A nanobody against a PTS EIIB type-3 domain

The starting design was a nanobody (VHH) modelled with all three CDR loops against a PTS EIIB type-3 domain-containing protein from Entomoplasmatales. Outcomes and structures alike were determined by computation and not by experiment. Numbering is sequential along each chain.

Target: MKEIKGLILCSGGYSSSIISNRLNELGEEYNLKFEEGGYGNDNISALGDKYDLILFAPHLSMYFDEYEDVLLEKNVPLIQIESREYVSSNVEILFNRILEVLSL

Starting design: QVQLQESGGGLVQPGGSLRLSCAASGSISSINAMGWYRQTPGNQRELVATISSFGFIKYADSLKGRFTISRENAENTVYLQMNSLKPEDTAIYYCKYSRYVRGGGSEDYWGQGTQVTVSS

In CDR1, I31 rested on the target's P77 and L102. In CDR2, F54 lay against the target's I4, D52 and L102 and made a main-chain hydrogen bond with K2, while F56 covered M1, Y30 and L104, and K58 bonded to the L104 backbone. In CDR3, Y100 sat on the target's P77 and V101, and R102 lay along E68 and L72, forming salt bridges with E68 and D69. This design was the first reference, the running best on which each trial was built and judged.

With Y100W and G103K, the predicted association with the target improved. Tryptophan kept the tyrosine's contacts with the target's P77 and V101 and extended to L72, N75 and V76, as suits a larger ring on a mostly nonpolar patch. K103 added a salt bridge to the target's D65 and a backbone hydrogen bond to E68. Either replacement could have been responsible, and both entered the reference.

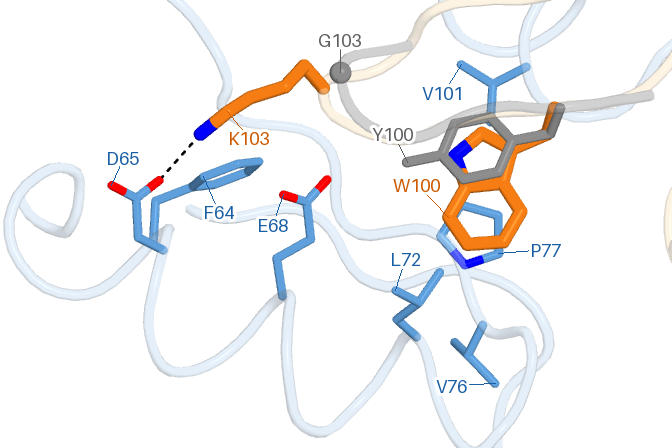
Y100W and G103K near the target's D65, E68, L72 and P77, with old side chains gray, new ones orange and target residues blue. Throughout, dashed lines are the polar contacts of just the one model drawn; only those that persist from model to model count as bonds in the text.

For the S30T, I31F and K103G variant, the computed strength of binding grew. F31 kept the target's P77 and L102 and also reached I4 and D52, while T30, like the serine, only grazed N75. Restoring glycine at 103 gave up the bonds to D65 and E68, and the binder's A33, F54 and W100 lost contact with S103, L102 and L72, respectively. The broader reach of F31 may have outweighed these losses. All three replacements were carried forward.

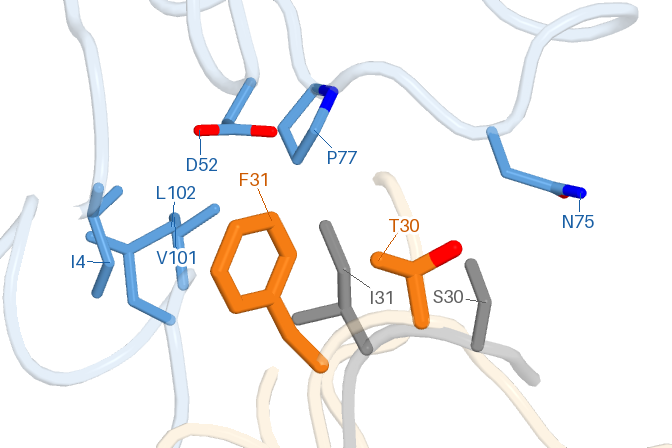
I31F and S30T with the target's I4, D52, N75, P77 and L102.

Predicted binding under G55M, F56W and W100Y was severely impaired, and the variant could not be placed reliably on the target. G55 had only brushed the target's M1, F56 had covered M1, Y30 and L104, and W100 had rested on V101. Added bulk in CDR2 or the smaller CDR3 ring might have been at fault. The reference stayed unchanged.

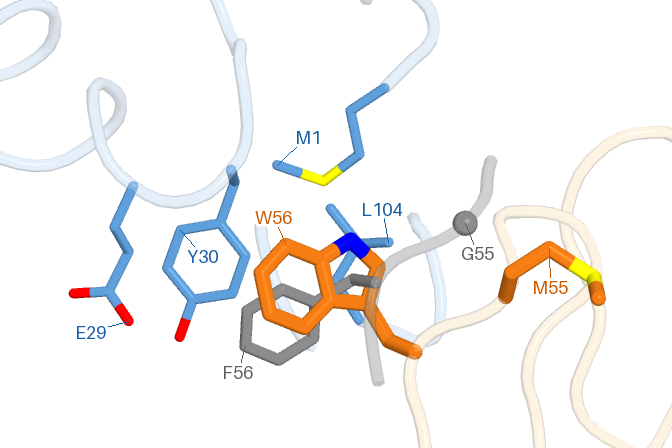
F56W and G55M beside the target's M1, Y30 and L104.

Edited by S52N and F56I, the binder was predicted to bind more strongly, and its pose shifted. N52 hydrogen-bonded to the backbone of the target's L102, where serine had only skimmed S103 and L104. I56 kept L104 but released M1 and Y30. CDR1 also resettled: F31 left the target's I4, D52 and P77 and made a backbone hydrogen bond to N75, T30 met L72, and N32 bonded to the V101 backbone. The new hydrogen bonds plausibly repaid the lost packing, and this variant became the reference.

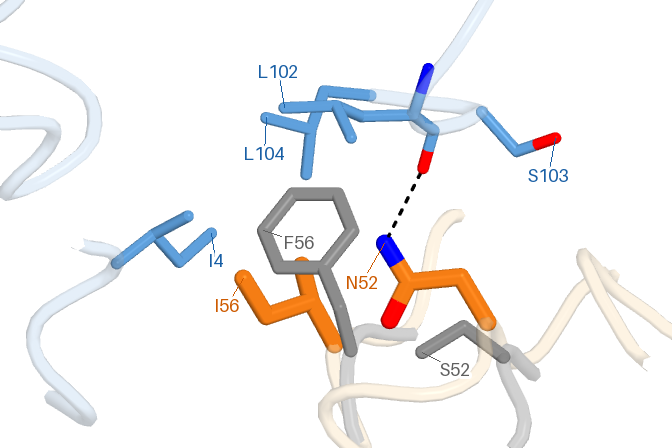
F56I and S52N near the target's L102, S103 and L104, with the old binder laid onto the new pose.

With F31I and N52A, the modelled association deteriorated sharply, leaving no dependable pose. Alanine cannot make the side-chain hydrogen bond that asparagine can offer the target's L102 backbone. F31 had bonded to N75 through backbone, so any cost of isoleucine there was less obvious. Neither replacement was kept.

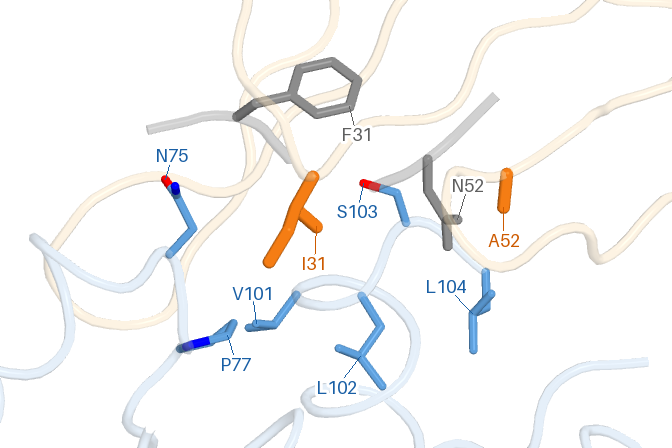
F31I and N52A with the target's N75, P77 and L102.

For F54N with R102F, predicted binding strength fell steeply, and no arrangement was convincing. The small, polar asparagine replaced a ring lying across the target's K2, I4, D52 and L102, while phenylalanine removed the charge paired with D69. Either loss could have sufficed, and the reference stood.

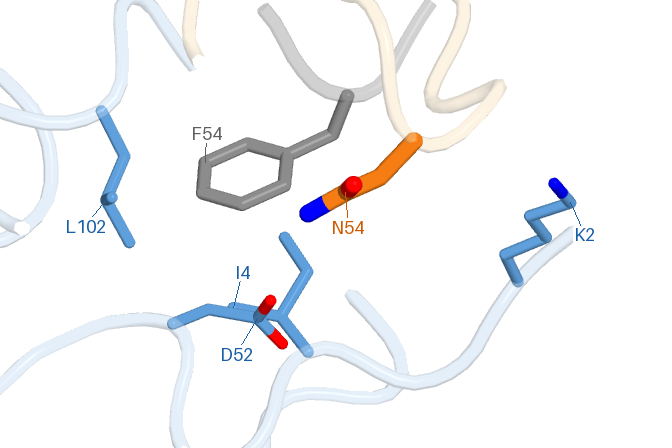
F54N among the target's K2, I4, D52 and L102.

Computed binding under F31L and G104S was greatly weakened, with the binder's position left uncertain. The original residues had made backbone hydrogen bonds to the target's N75 and E68, respectively. Such bonds need no particular side chain, so a change in loop shape was a possible cause, especially on losing a flexible glycine. The variant was dropped.

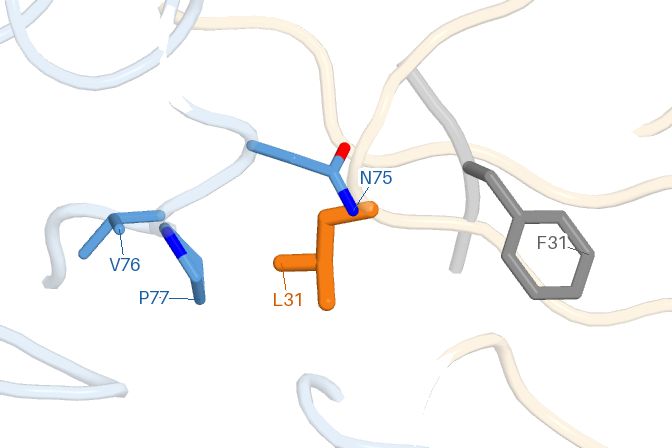
F31L near the target's N75, V76 and P77, with the variant laid onto the earlier design's pose.

Given F31W, I56V and V101E, the binder was expected to bind far less strongly, and it found no settled position. Tryptophan enlarged the residue bonded to the target's N75, and valine shortened the one touching L104. The binder's V101 had lain at the edge of the target's E68 and L72, where a glutamate might be repelled by E68. None was retained.

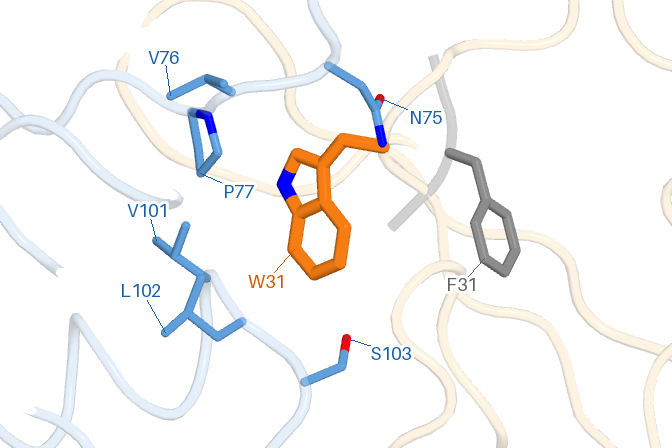
F31W near the target's N75, P77 and L102, with the variant laid onto the earlier design's pose.

With F31V and F54D, the predicted association became much poorer, and the docking was unreliable. Aspartate put a negative charge where the ring had met the target's hydrophobic I4 and L102 and acidic D52, a likely mismatch with all of them. Valine's effect on the bond to N75 could not be separated from this. The reference was kept.

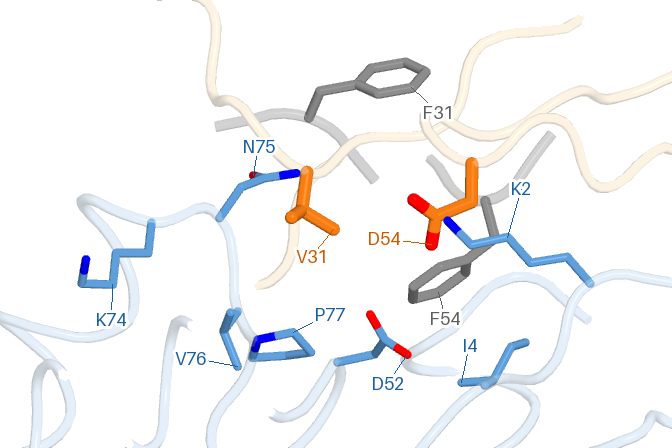
F54D and F31V near the target's I4, D52 and N75, with the variant laid onto the earlier design's pose.

For the F54Y and G104K variant, computed binding strength shrank drastically, without a trustworthy pose. Tyrosine added only a hydroxyl to the ring against the target's I4 and L102. Lysine might have complemented the acidic E68, but it displaced the glycine whose backbone had bonded there. The contacts did not show which mattered, and both were discarded.

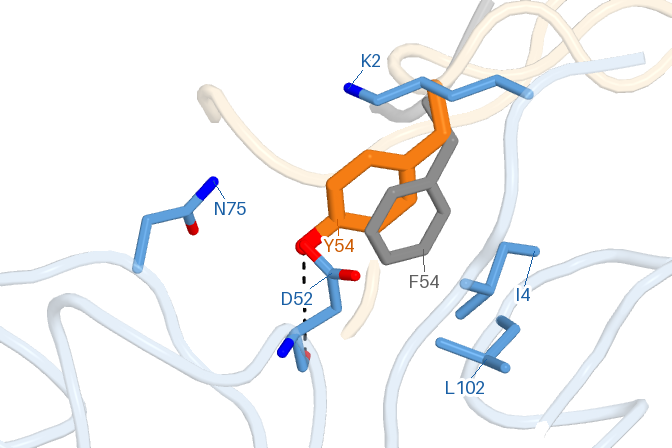
F54Y with the target's K2, I4, D52 and L102.

Predicted binding under N32D, S53R and G103R was badly impaired, although a pose remained. R53 bonded to the backbone of the target's N75, which serine had only grazed, and leaned on P77. R103 kept the backbone bond to E68, adding contact with F64 and a salt bridge to D65. The binder's N52 and W100 gained contacts too. However, D32 lost the hydrogen bonds to the target's V101 backbone and S103; unlike asparagine, aspartate cannot normally donate one from its side chain. T30 also left L72, F31 lost its bond to N75, and F54 left K2. The gains apparently did not compensate, and the reference held.

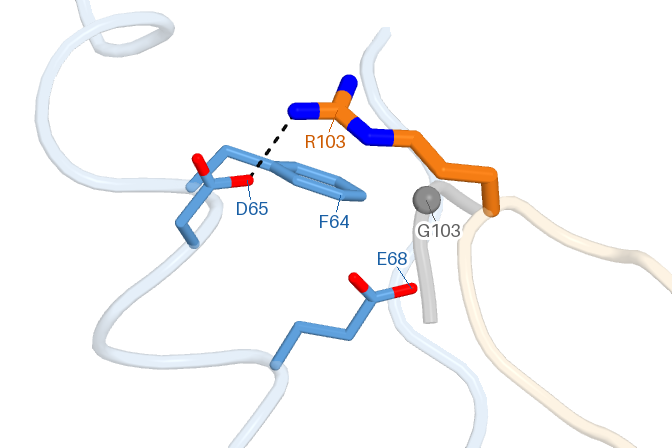
G103R beside the target's F64, D65 and E68.

Edited by K58Y, W100I and R102E, the binder was predicted to bind much more weakly and had no credible placement. K58 had touched the target's L104. W100 had spanned N75, P77 and V101 and hydrogen-bonded to the V101 backbone, a role isoleucine could hardly fill. E102 set a like charge where arginine had paired with D69. The variant was set aside.

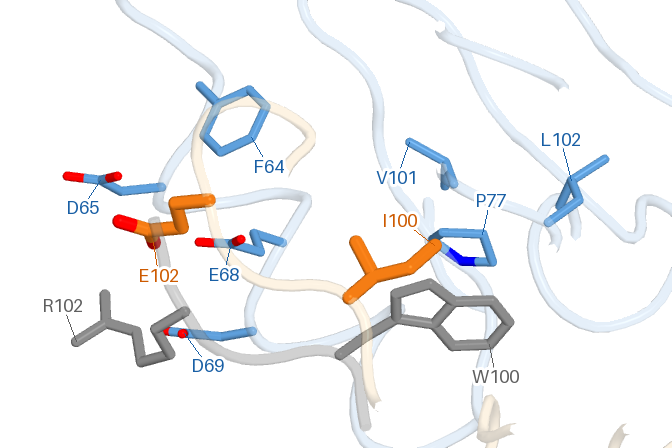
W100I and R102E near the target's E68, D69, P77 and V101, with the variant laid onto the earlier design's pose.

With S53G, W100M and R102Q, the computed association deteriorated greatly, and no pose was well supported. S53 had scarcely met the target's N75, so the likelier costs were in CDR3: methionine lacks the flat ring and NH that tryptophan offered V101, and neutral glutamine cannot form a salt bridge with D69. Nothing was carried forward.

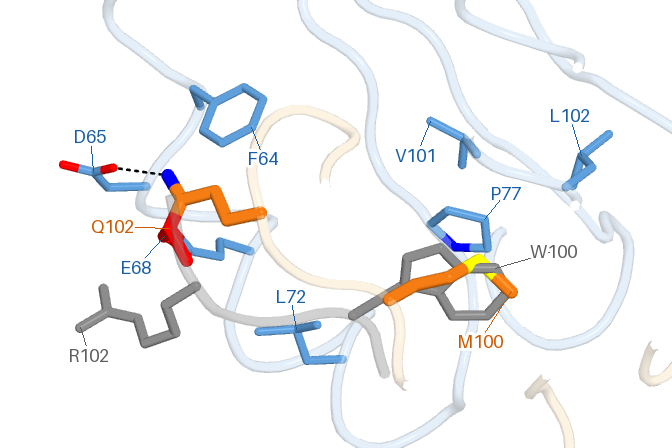
W100M and R102Q near the target's E68, P77 and V101.

For T30S with W100Y, predicted binding strength dropped heavily, and the binder's placement was doubtful. Both replacements restored starting residues, removing a methyl group from the side chain on the target's L72 and the indole from beside V101. The shifted pose may have depended on either. The reference remained.

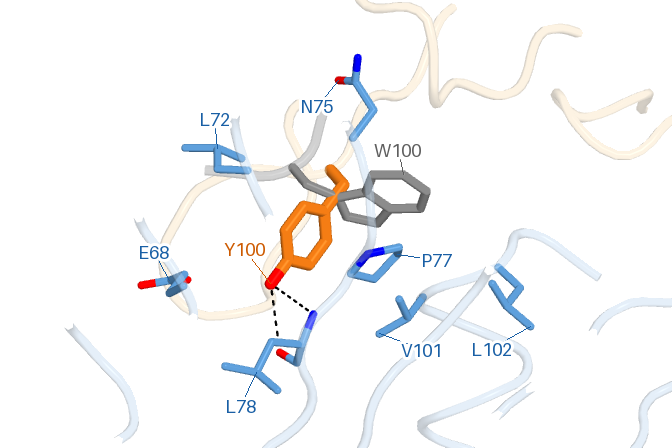
W100Y with the target's L72, N75, P77 and V101.

Modelled binding under N32Q, N52P and W100F was much impaired, and the pose moved. F100 still covered the target's N75, P77 and V101, plus V76, but the hydrogen bond to V101 was gone. Q32 and P52 also lost their predecessors' hydrogen bonds and only skimmed the target around S103. F31 returned to I4, D52 and P77 and lost its bond to N75, while T30 left L72 and F54 left I4. Packing seemed a poor substitute for these bonds, and the variant was not kept.

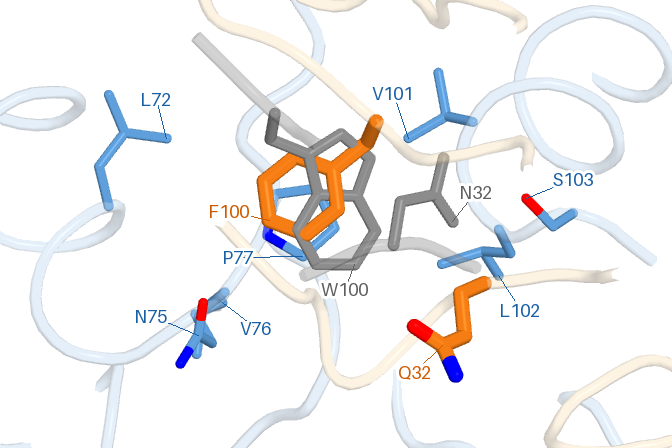
W100F and N32Q near the target's P77, V101, L102 and S103.

Given S29G and G104P, the binder was expected to bind far less strongly, and its pose was unresolved. S29 had made only glancing contact with the target's N75. Proline restricts the main chain and has no amide hydrogen, so it may have disrupted the backbone bond from position 104 to the target's E68. The reference was unchanged.

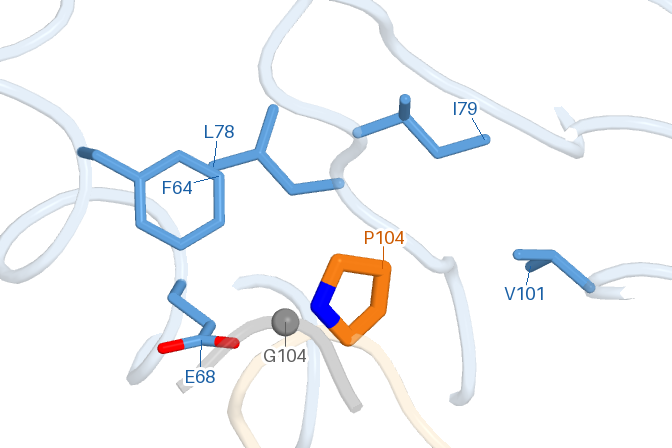
G104P near the target's F64, E68 and L78.

With S29W, F54I and I56T, the predicted association worsened markedly, leaving no reliable complex. Tryptophan brought bulk to a marginal contact with the target's N75, isoleucine removed the ring from I4 and L102, and threonine put a more polar group against L104. Any of these could have contributed, and none was adopted.

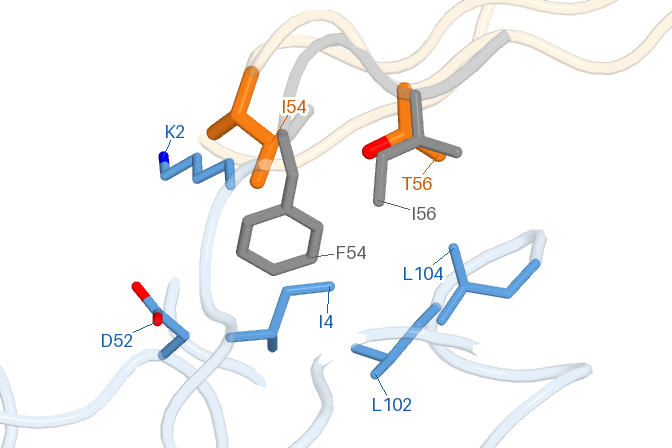
F54I and I56T near the target's I4, L102 and L104, with the variant laid onto the earlier design's pose.

The best design overall came from the fourth trial and carried S30T, I31F, S52N, F56I and Y100W. It was predicted to bind far better than the start, with a confidently modelled interface.

Final design: QVQLQESGGGLVQPGGSLRLSCAASGSISTFNAMGWYRQTPGNQRELVATINSFGIIKYADSLKGRFTISRENAENTVYLQMNSLKPEDTAIYYCKYSRWVRGGGSEDYWGQGTQVTVSS

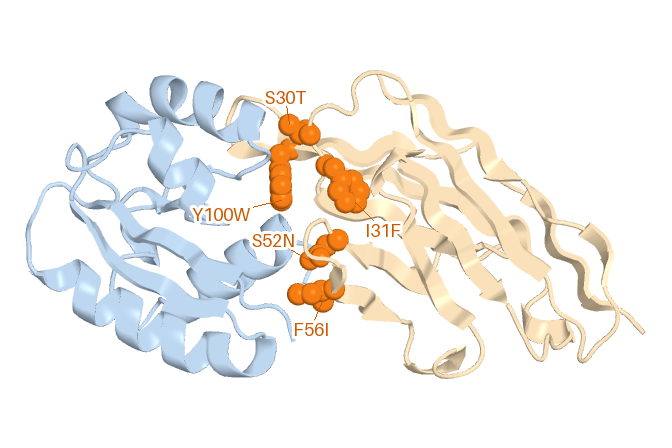
The whole final complex, with the target pale blue, the binder pale orange and side chains that differ from the start as orange spheres.

Because replacements always came in groups, the preferences at single positions remain inferences. The predictions favor a binder that hydrogen-bonds to the exposed backbone at the target's C-terminal end, with asparagines at binder positions 32 and 52 addressing V101 and L102, and tryptophan at 100 both bonding to V101 and covering P77. Around these, they favor phenylalanine at 54 against the target's I4 and L102, isoleucine at 56 and lysine at 58 along L104, threonine at 30 on L72, and phenylalanine at 31, although its final contact with N75 was through backbone. On the acidic side, they favor arginine at 102 for the target's D69 and glycines at 103 and 104 for backbone bonds to E68. They argue against acidic residues facing D52, E68 or D69, smaller side chains at 54 or 100, replacing G104, and trading the hydrogen bonds to V101 and L102 for extra packing or a salt bridge to D65.